# Binder substitutions against a phage major tail protein

The target was a TP901-1 family phage major tail protein from Alphaproteobacteria.

Target sequence: MAAQQGKELLLKIHDGTDYQLIGGFTSNNFTINGETVDVTTKDSAGFKEYLDGAGVRFISTTGEGVFMNDAAFGVAHGYVLAGTHPDCQLIVPGFGTYTGRFAIKSLQMTGTQEGAVTYSFDLESAGVITFA

Starting binder sequence: SEEEIRAVLEQAALHYIRIYKKFVGIDRKVLFKYMMKYEKFMKRVKKAGLSAKDMKKQINDYLDDMEAKLQAVAEAEAAAANNN

Structure prediction before any mutation:
């Protein structure tokens, strides 16, 4: 059996009123407290260890995805331009959600194709992260 | 102070997001043009060494002007659609 490629994560960013779904992305690299985490497995033991121990001090991930819609792009872009750290939810399907402030370190947009805007980004946590 | 500047920039992000969402229905090329102009402005204003008060005024004045211009574009596009 061929191994499954990456797991799609979901990103929500608080737009001042509600958490706005930005879209899904394929994570190329995901680290917690400086250790790489394999998000493609169904085994959550590594995630649980960070939650039950010293907690999550730092999360970093890079990936590519498609914005849910034009409004979702505007939300992400507004925070990148300001250089501020929005409240975000980084959702790992099947495991849970990391909630806290994140820096969008880079946001690269490709294409103006009808219906969707593709992107790549680099996210880093910018404070305390909680998991549920 | 740096905390005051961060607060100004946080409000700037929210203000821009409100404008963007209001005008997401206009021609994408026009909307993108205004986004790139705002990006250039934000890079300049953040480097200017302004007080939080002066930065807030400049950003608010810029965004108010941008909103007025986008409103005019939206009205012109609506008028063109009615004439066709």

All structures and binding effects here were computed rather than measured, and experiments might show otherwise.

## Trial 1: p.Tyr20Arg

Tyr20, in the binder's first helix, hydrogen-bonded to the backbone of target Asp70 and rested against Gly74. By the model's reckoning, the p.Tyr20Arg variant was a far weaker binder than the starting design. No reliable pose emerged. Glycine leaves the target's backbone exposed, and a flat ring probably covered it better than a flexible, charged chain.

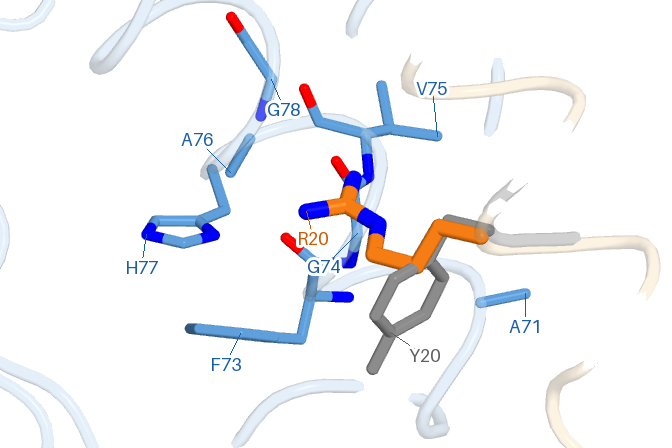
The p.Tyr20Arg variant, overlaid on the earlier pose near target Ala71, Phe73 and Gly74, with the old side chain gray, the new one orange and target residues blue. Only one of the repeated predictions is pictured each time, with dashes for its possible hydrogen bonds; the discussion ignores those that don't recur across predictions.

## Trial 2: p.Tyr20Glu

The same tyrosine, beside target Asp70 and Gly74, was changed to glutamate. Introduced into the binder, p.Tyr20Glu severely compromised the predicted affinity. The complex again could not be modelled with confidence. Since both charges fared badly, losing the ring was the likely common cause.

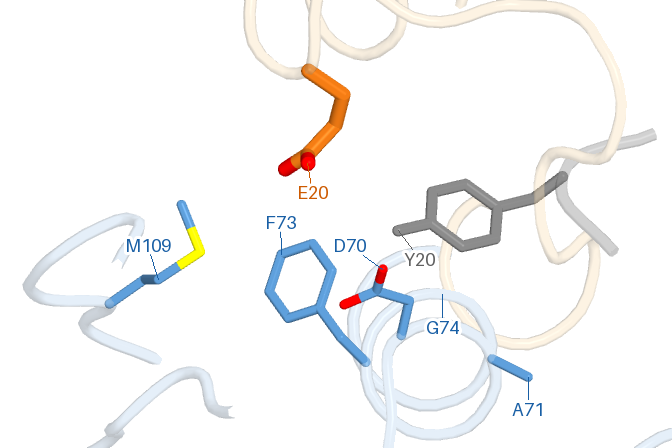
The p.Tyr20Glu variant, overlaid on the earlier pose near target Asp70, Phe73 and Gly74.

## Trial 3: p.Arg6Tyr

Arg6, early in the first helix, only grazed target Thr84. Next to the starting design, the p.Arg6Tyr variant was predicted to bind the target better, and it became the working design. Tyr6 packed against Thr84, which binder Glu10 no longer did, and hydrogen-bonded to the backbone of target His85. A rigid ring with a polar tip seemed well suited to this loop.

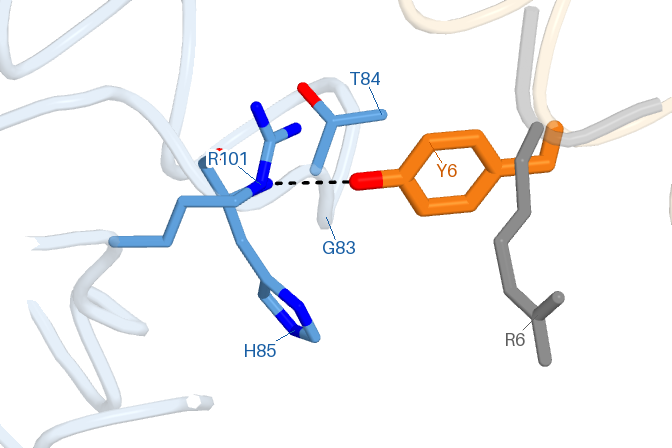
The p.Arg6Tyr substitution beside target Thr84 and His85.

## Trial 4: p.Leu9Lys

Leu9, one helical turn along, made only glancing contact with target Ala82 and Thr84. The p.Leu9Lys variant's modelled grip was about as tight as before, so Leu9 stayed. Lysine packed against Ala82, while binder Lys46 lost its hydrogen bond to that residue's backbone. Small gains and losses may have cancelled out.

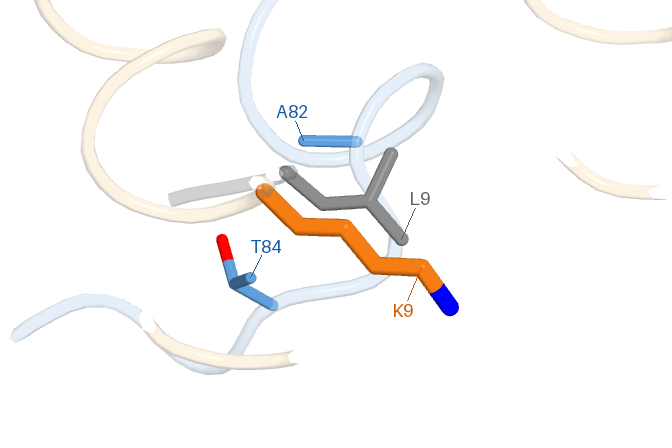
The p.Leu9Lys substitution beside target Ala82 and Thr84.

## Trial 5: p.Ile26Val

Ile26, in the loop after the binder's first helix, had no lasting contact with the target. Applied to the working design, p.Ile26Val was essentially binding-neutral in the prediction and was not kept. Valine merely brushed target Asn69, so trimming a methyl group here presumably cost little.

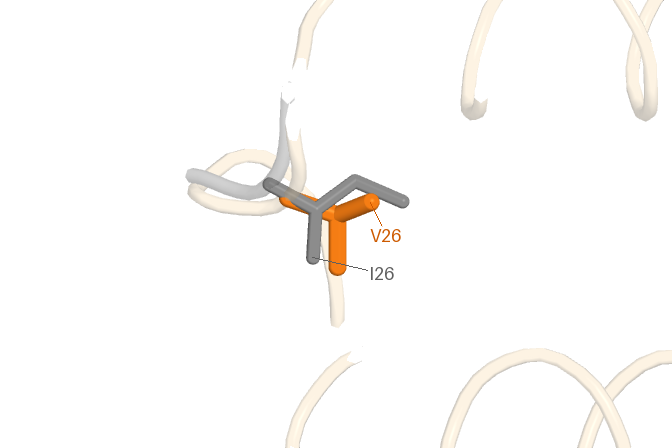
The p.Ile26Val substitution, with no target residue near enough to draw.

## Trial 6: p.Glu39Pro

Glu39, in the binder's second helix, lay against target Leu81. By the model's reckoning, the p.Glu39Pro variant was a much weaker binder than the working design. It had no dependable pose. Proline lacks the backbone NH that a helix uses for hydrogen bonding, and may have distorted this one as well as removing glutamate's side chain.

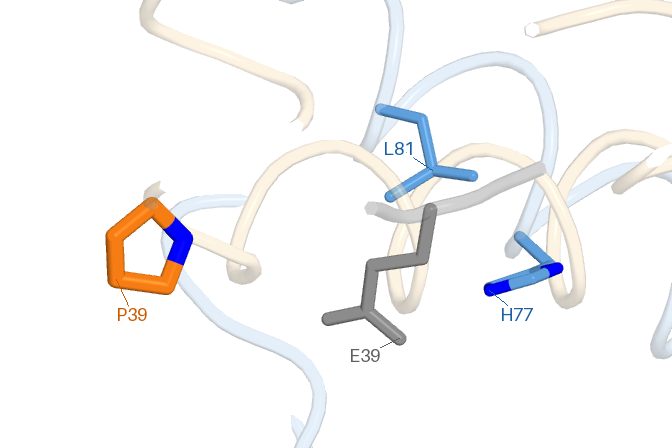
The p.Glu39Pro variant, overlaid on the earlier pose near target His77 and Leu81.

## Trial 7: p.Ile17Val

Ile17, in the first helix, packed against target Val75 and Tyr79. Shortening it through p.Ile17Val compromised the computed affinity, and isoleucine was retained. Valine still met Val75 but no longer Tyr79, suggesting that isoleucine's extra carbon was needed to span this hydrophobic pair.

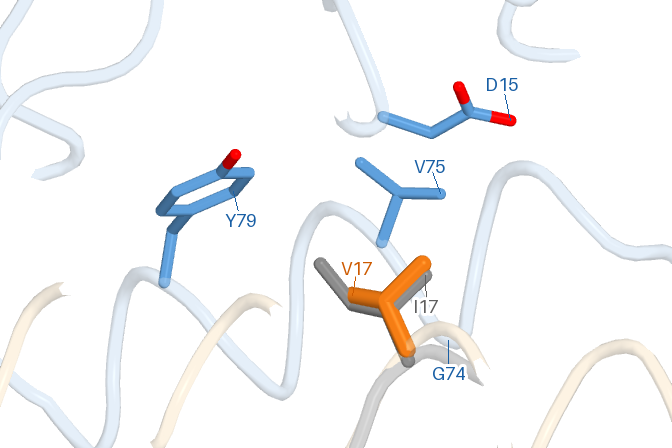
The p.Ile17Val substitution beside target Val75 and Tyr79.

## Trial 8: p.Tyr16Arg

Tyr16, also in the first helix, hydrogen-bonded to target His77 and packed on His77 and Gly78. Next to the working design, the p.Tyr16Arg variant was expected to bind far worse. Arginine kept a hydrogen bond to His77, added one to the Gly74 backbone and still covered Gly78, while binder Lys29 gained a salt bridge to target Glu114. However, packing on His77 disappeared, as did that of binder Phe32 on target Met109. The extra polar contacts apparently could not replace the ring's fit.

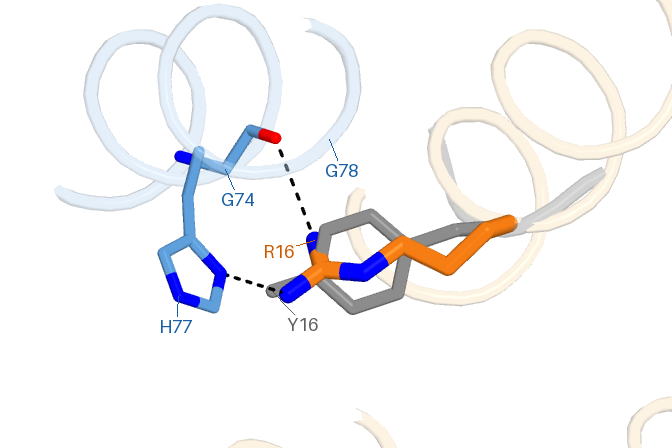
The p.Tyr16Arg substitution beside target Gly74, His77 and Gly78.

## Trial 9: p.Leu14Val

Leu14, in the first helix, lightly touched target Asp15, Gly16 and Tyr79. The p.Leu14Val variant's predicted grip was not appreciably tighter or looser than before, and the working design stood. Valine settled against Gly16, and binder Glu10 and Lys21 gained packing on target Thr84 and Ala71, respectively. These peripheral contacts seemed to add little.

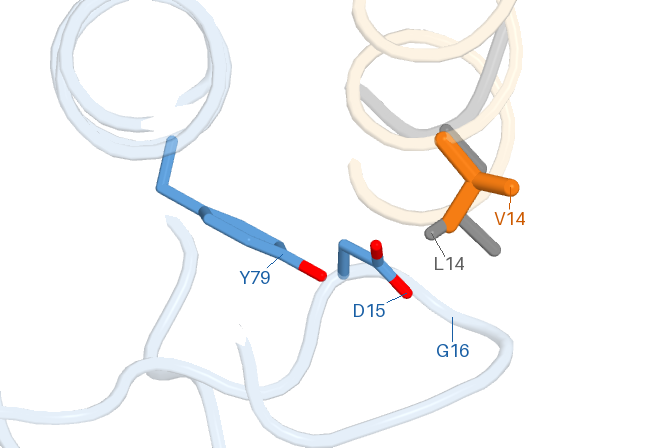
The p.Leu14Val substitution beside target Asp15, Gly16 and Tyr79.

## Trial 10: p.Val73Ala

Val73, in the binder's third helix, made no persistent contact with the target. Applied to the working design, p.Val73Ala strongly disfavored binding in the model, leaving no trustworthy pose. Interface contacts did not explain this, although valine may have supported the binder's own fold.

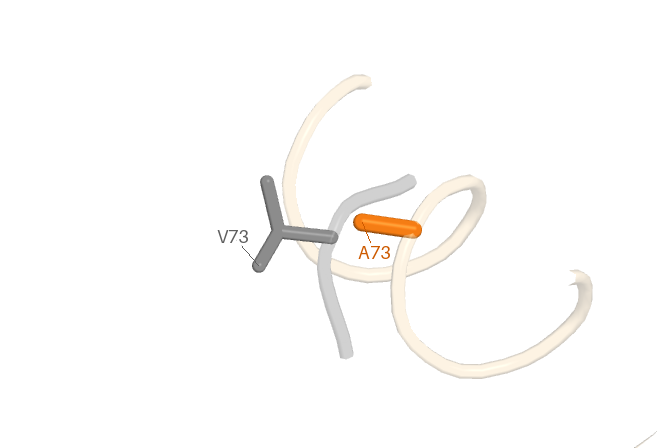
The p.Val73Ala variant, overlaid on the earlier pose, with no target residue near enough to draw.

## Trial 11: p.Glu39Phe

Binder Glu39, the neighbor of target Leu81, was next changed to phenylalanine. By the model's reckoning, the p.Glu39Phe variant was a far weaker binder than the working design. The ring still packed on Leu81, but binder Tyr16, Tyr20 and Phe32 lost packing on target His77, Ala71 and Met109, respectively. Its bulk may have shifted the binder. Like proline, it was a rigid, nonpolar substitute where a flexible, polar chain seemed to fit better.

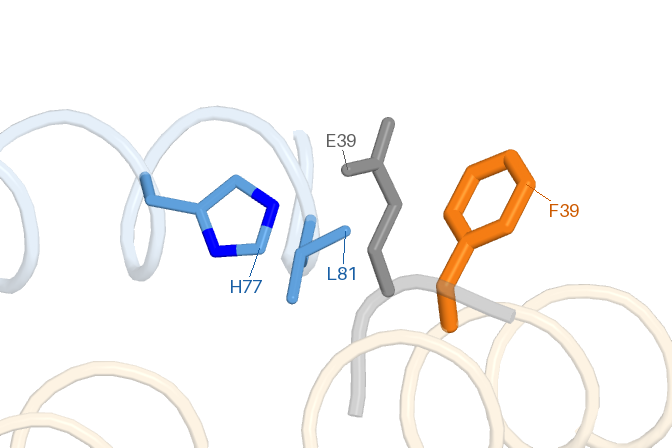
The p.Glu39Phe substitution beside target His77 and Leu81.

## Trial 12: p.Tyr20Thr

In the working design, Tyr20 lay across target Asp70, Ala71 and Gly74 and hydrogen-bonded to the Asp70 backbone. Introducing p.Tyr20Thr greatly compromised the predicted affinity. The model found no convincing placement for the binder. Threonine offered a hydroxyl, but probably lacked the reach and breadth of the ring.

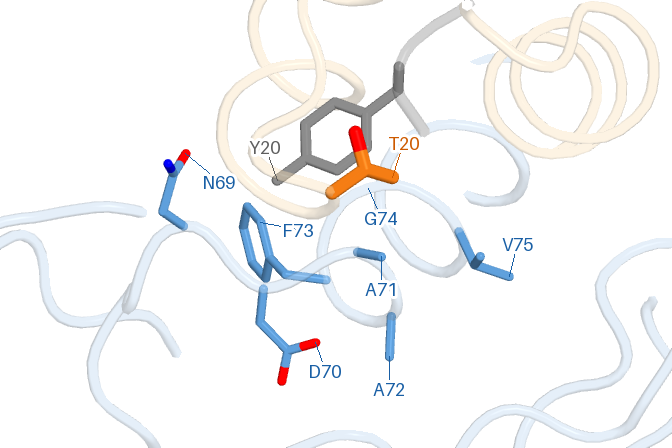
The p.Tyr20Thr variant, overlaid on the earlier pose near target Asp70, Ala71 and Gly74.

## Trial 13: p.Ile17Gln

Binder Ile17, which bridged target Val75 and Tyr79, was changed to glutamine. Next to the working design, the p.Ile17Gln variant bound worse in the model and was dropped. Like valine, glutamine kept Val75 and lost Tyr79. Length alone therefore seemed insufficient, and the site apparently needed nonpolar bulk as well.

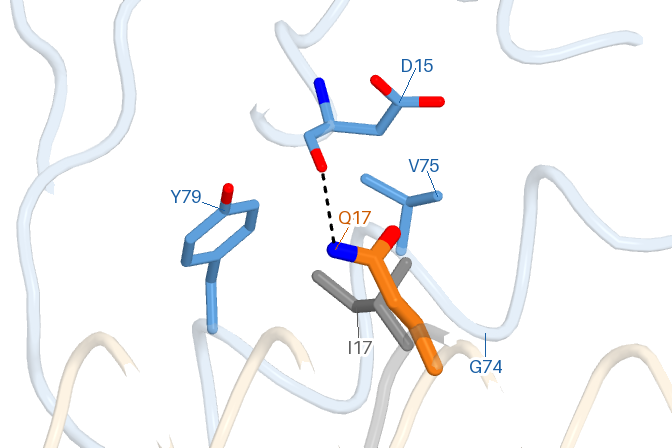
The p.Ile17Gln substitution beside target Val75 and Tyr79.

## Trial 14: p.Tyr16Phe

Binder Tyr16 lay on target His77 and Gly78 and hydrogen-bonded to the histidine; phenylalanine removed only its hydroxyl. The p.Tyr16Phe variant's computed grip was far looser than before. Its position on the target could not be established. Arginine had supplied hydrogen bonds without the ring, and phenylalanine the ring without the hydroxyl, so this site probably required both.

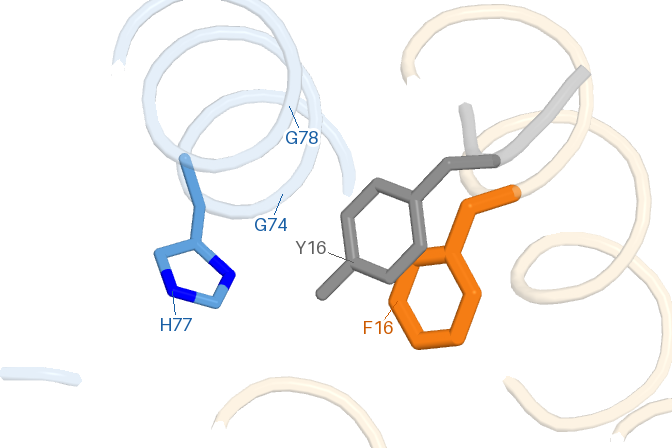
The p.Tyr16Phe variant, overlaid on the earlier pose near target Gly74, His77 and Gly78.

## Trial 15: p.Tyr20Phe

The same hydroxyl was removed from binder Tyr20, which hydrogen-bonded to the backbone of target Asp70 and packed on Asp70, Ala71 and Gly74. Applied to the working design, p.Tyr20Phe was predicted to favor binding, and it was carried forward alongside p.Arg6Tyr. Phe20 gave up the hydrogen bond, kept the packing and also reached target Phe73, although binder Phe32 left target Met109. The ring appeared to be what mattered here, and it may have seated better without a polar tip.

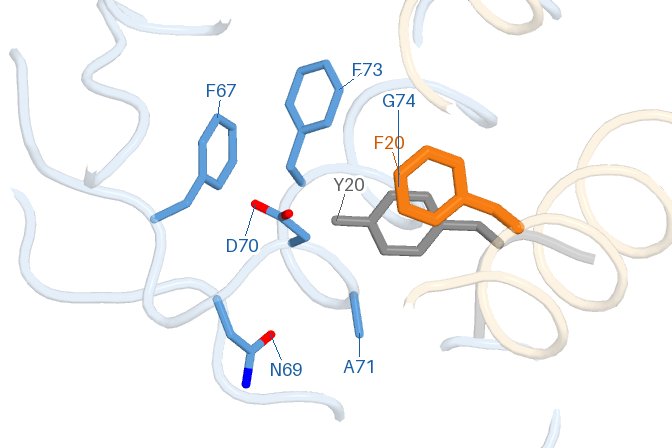
The p.Tyr20Phe substitution beside target Asp70, Ala71, Phe73 and Gly74.

## Trial 16: p.Glu10Tyr

Glu10, in the first helix, formed a salt bridge with Arg101 on a target strand. By the model's reckoning, the p.Glu10Tyr variant was a much weaker binder than the working design, which kept its glutamate. No credible pose remained. A neutral ring could not supply the opposing charge, which probably helped anchor this end of the helix.

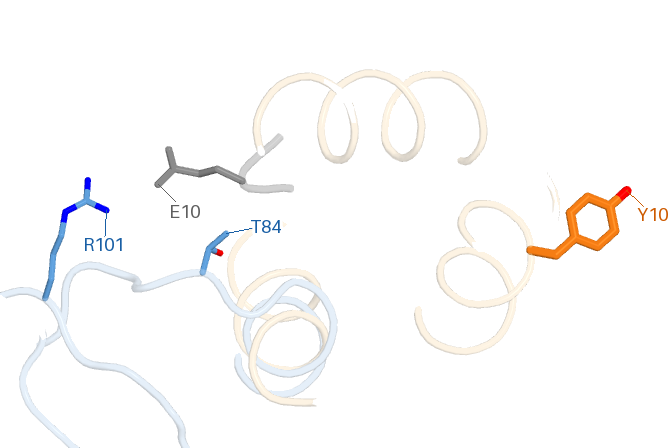
The p.Glu10Tyr variant, overlaid on the earlier pose near target Thr84 and Arg101.

## The resulting design

The best design combined p.Arg6Tyr and p.Tyr20Phe. It had a confidently modelled interface and was predicted to bind far better than the starting design.

Final binder sequence: SEEEIYAVLEQAALHYIRIFKKFVGIDRKVLFKYMMKYEKFMKRVKKAGLSAKDMKKQINDYLDDMEAKLQAVAEAEAAAANNN

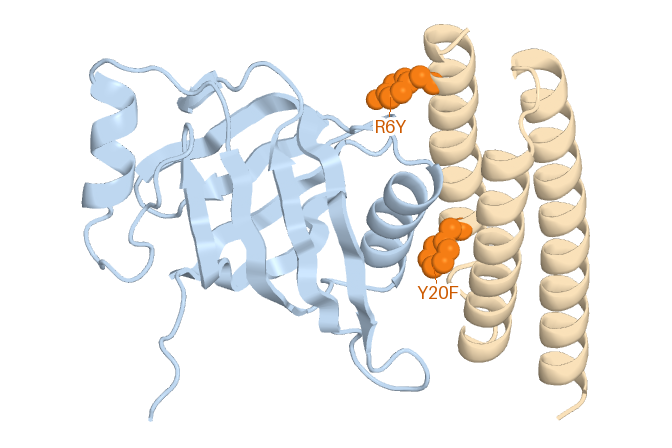
The final complex, with the target pale blue, the binder pale orange and the side chains that differ from the start as orange spheres.

## What the target wanted from a binder

The predictions favored a first helix that presented phenylalanine at position 20 to target Phe73 and Gly74, tyrosine at 16 to His77 and Gly78, and isoleucine at 17 to Val75 and Tyr79. Near the start of that helix, they favored tyrosine at 6 for the target's Thr84–His85 loop and glutamate at 10 opposite Arg101.

In the second helix, they favored keeping Glu39 against target Leu81. Other modelled contacts were never tested by substitution, including the salt bridges from binder Lys21 and Arg28 to target Asp15 and Asp70, and the packing of binder Phe32 and Met35 on target Phe73.

Binder positions 9, 14 and 26 tolerated the substitutions tried. The predictions argued against nonaromatic residues at 20, losing either the ring or the hydroxyl at 16, smaller or polar residues at 17, tyrosine at 10, and proline or phenylalanine at 39. They also warned against trimming binder Val73, even though it had no lasting contact with the target.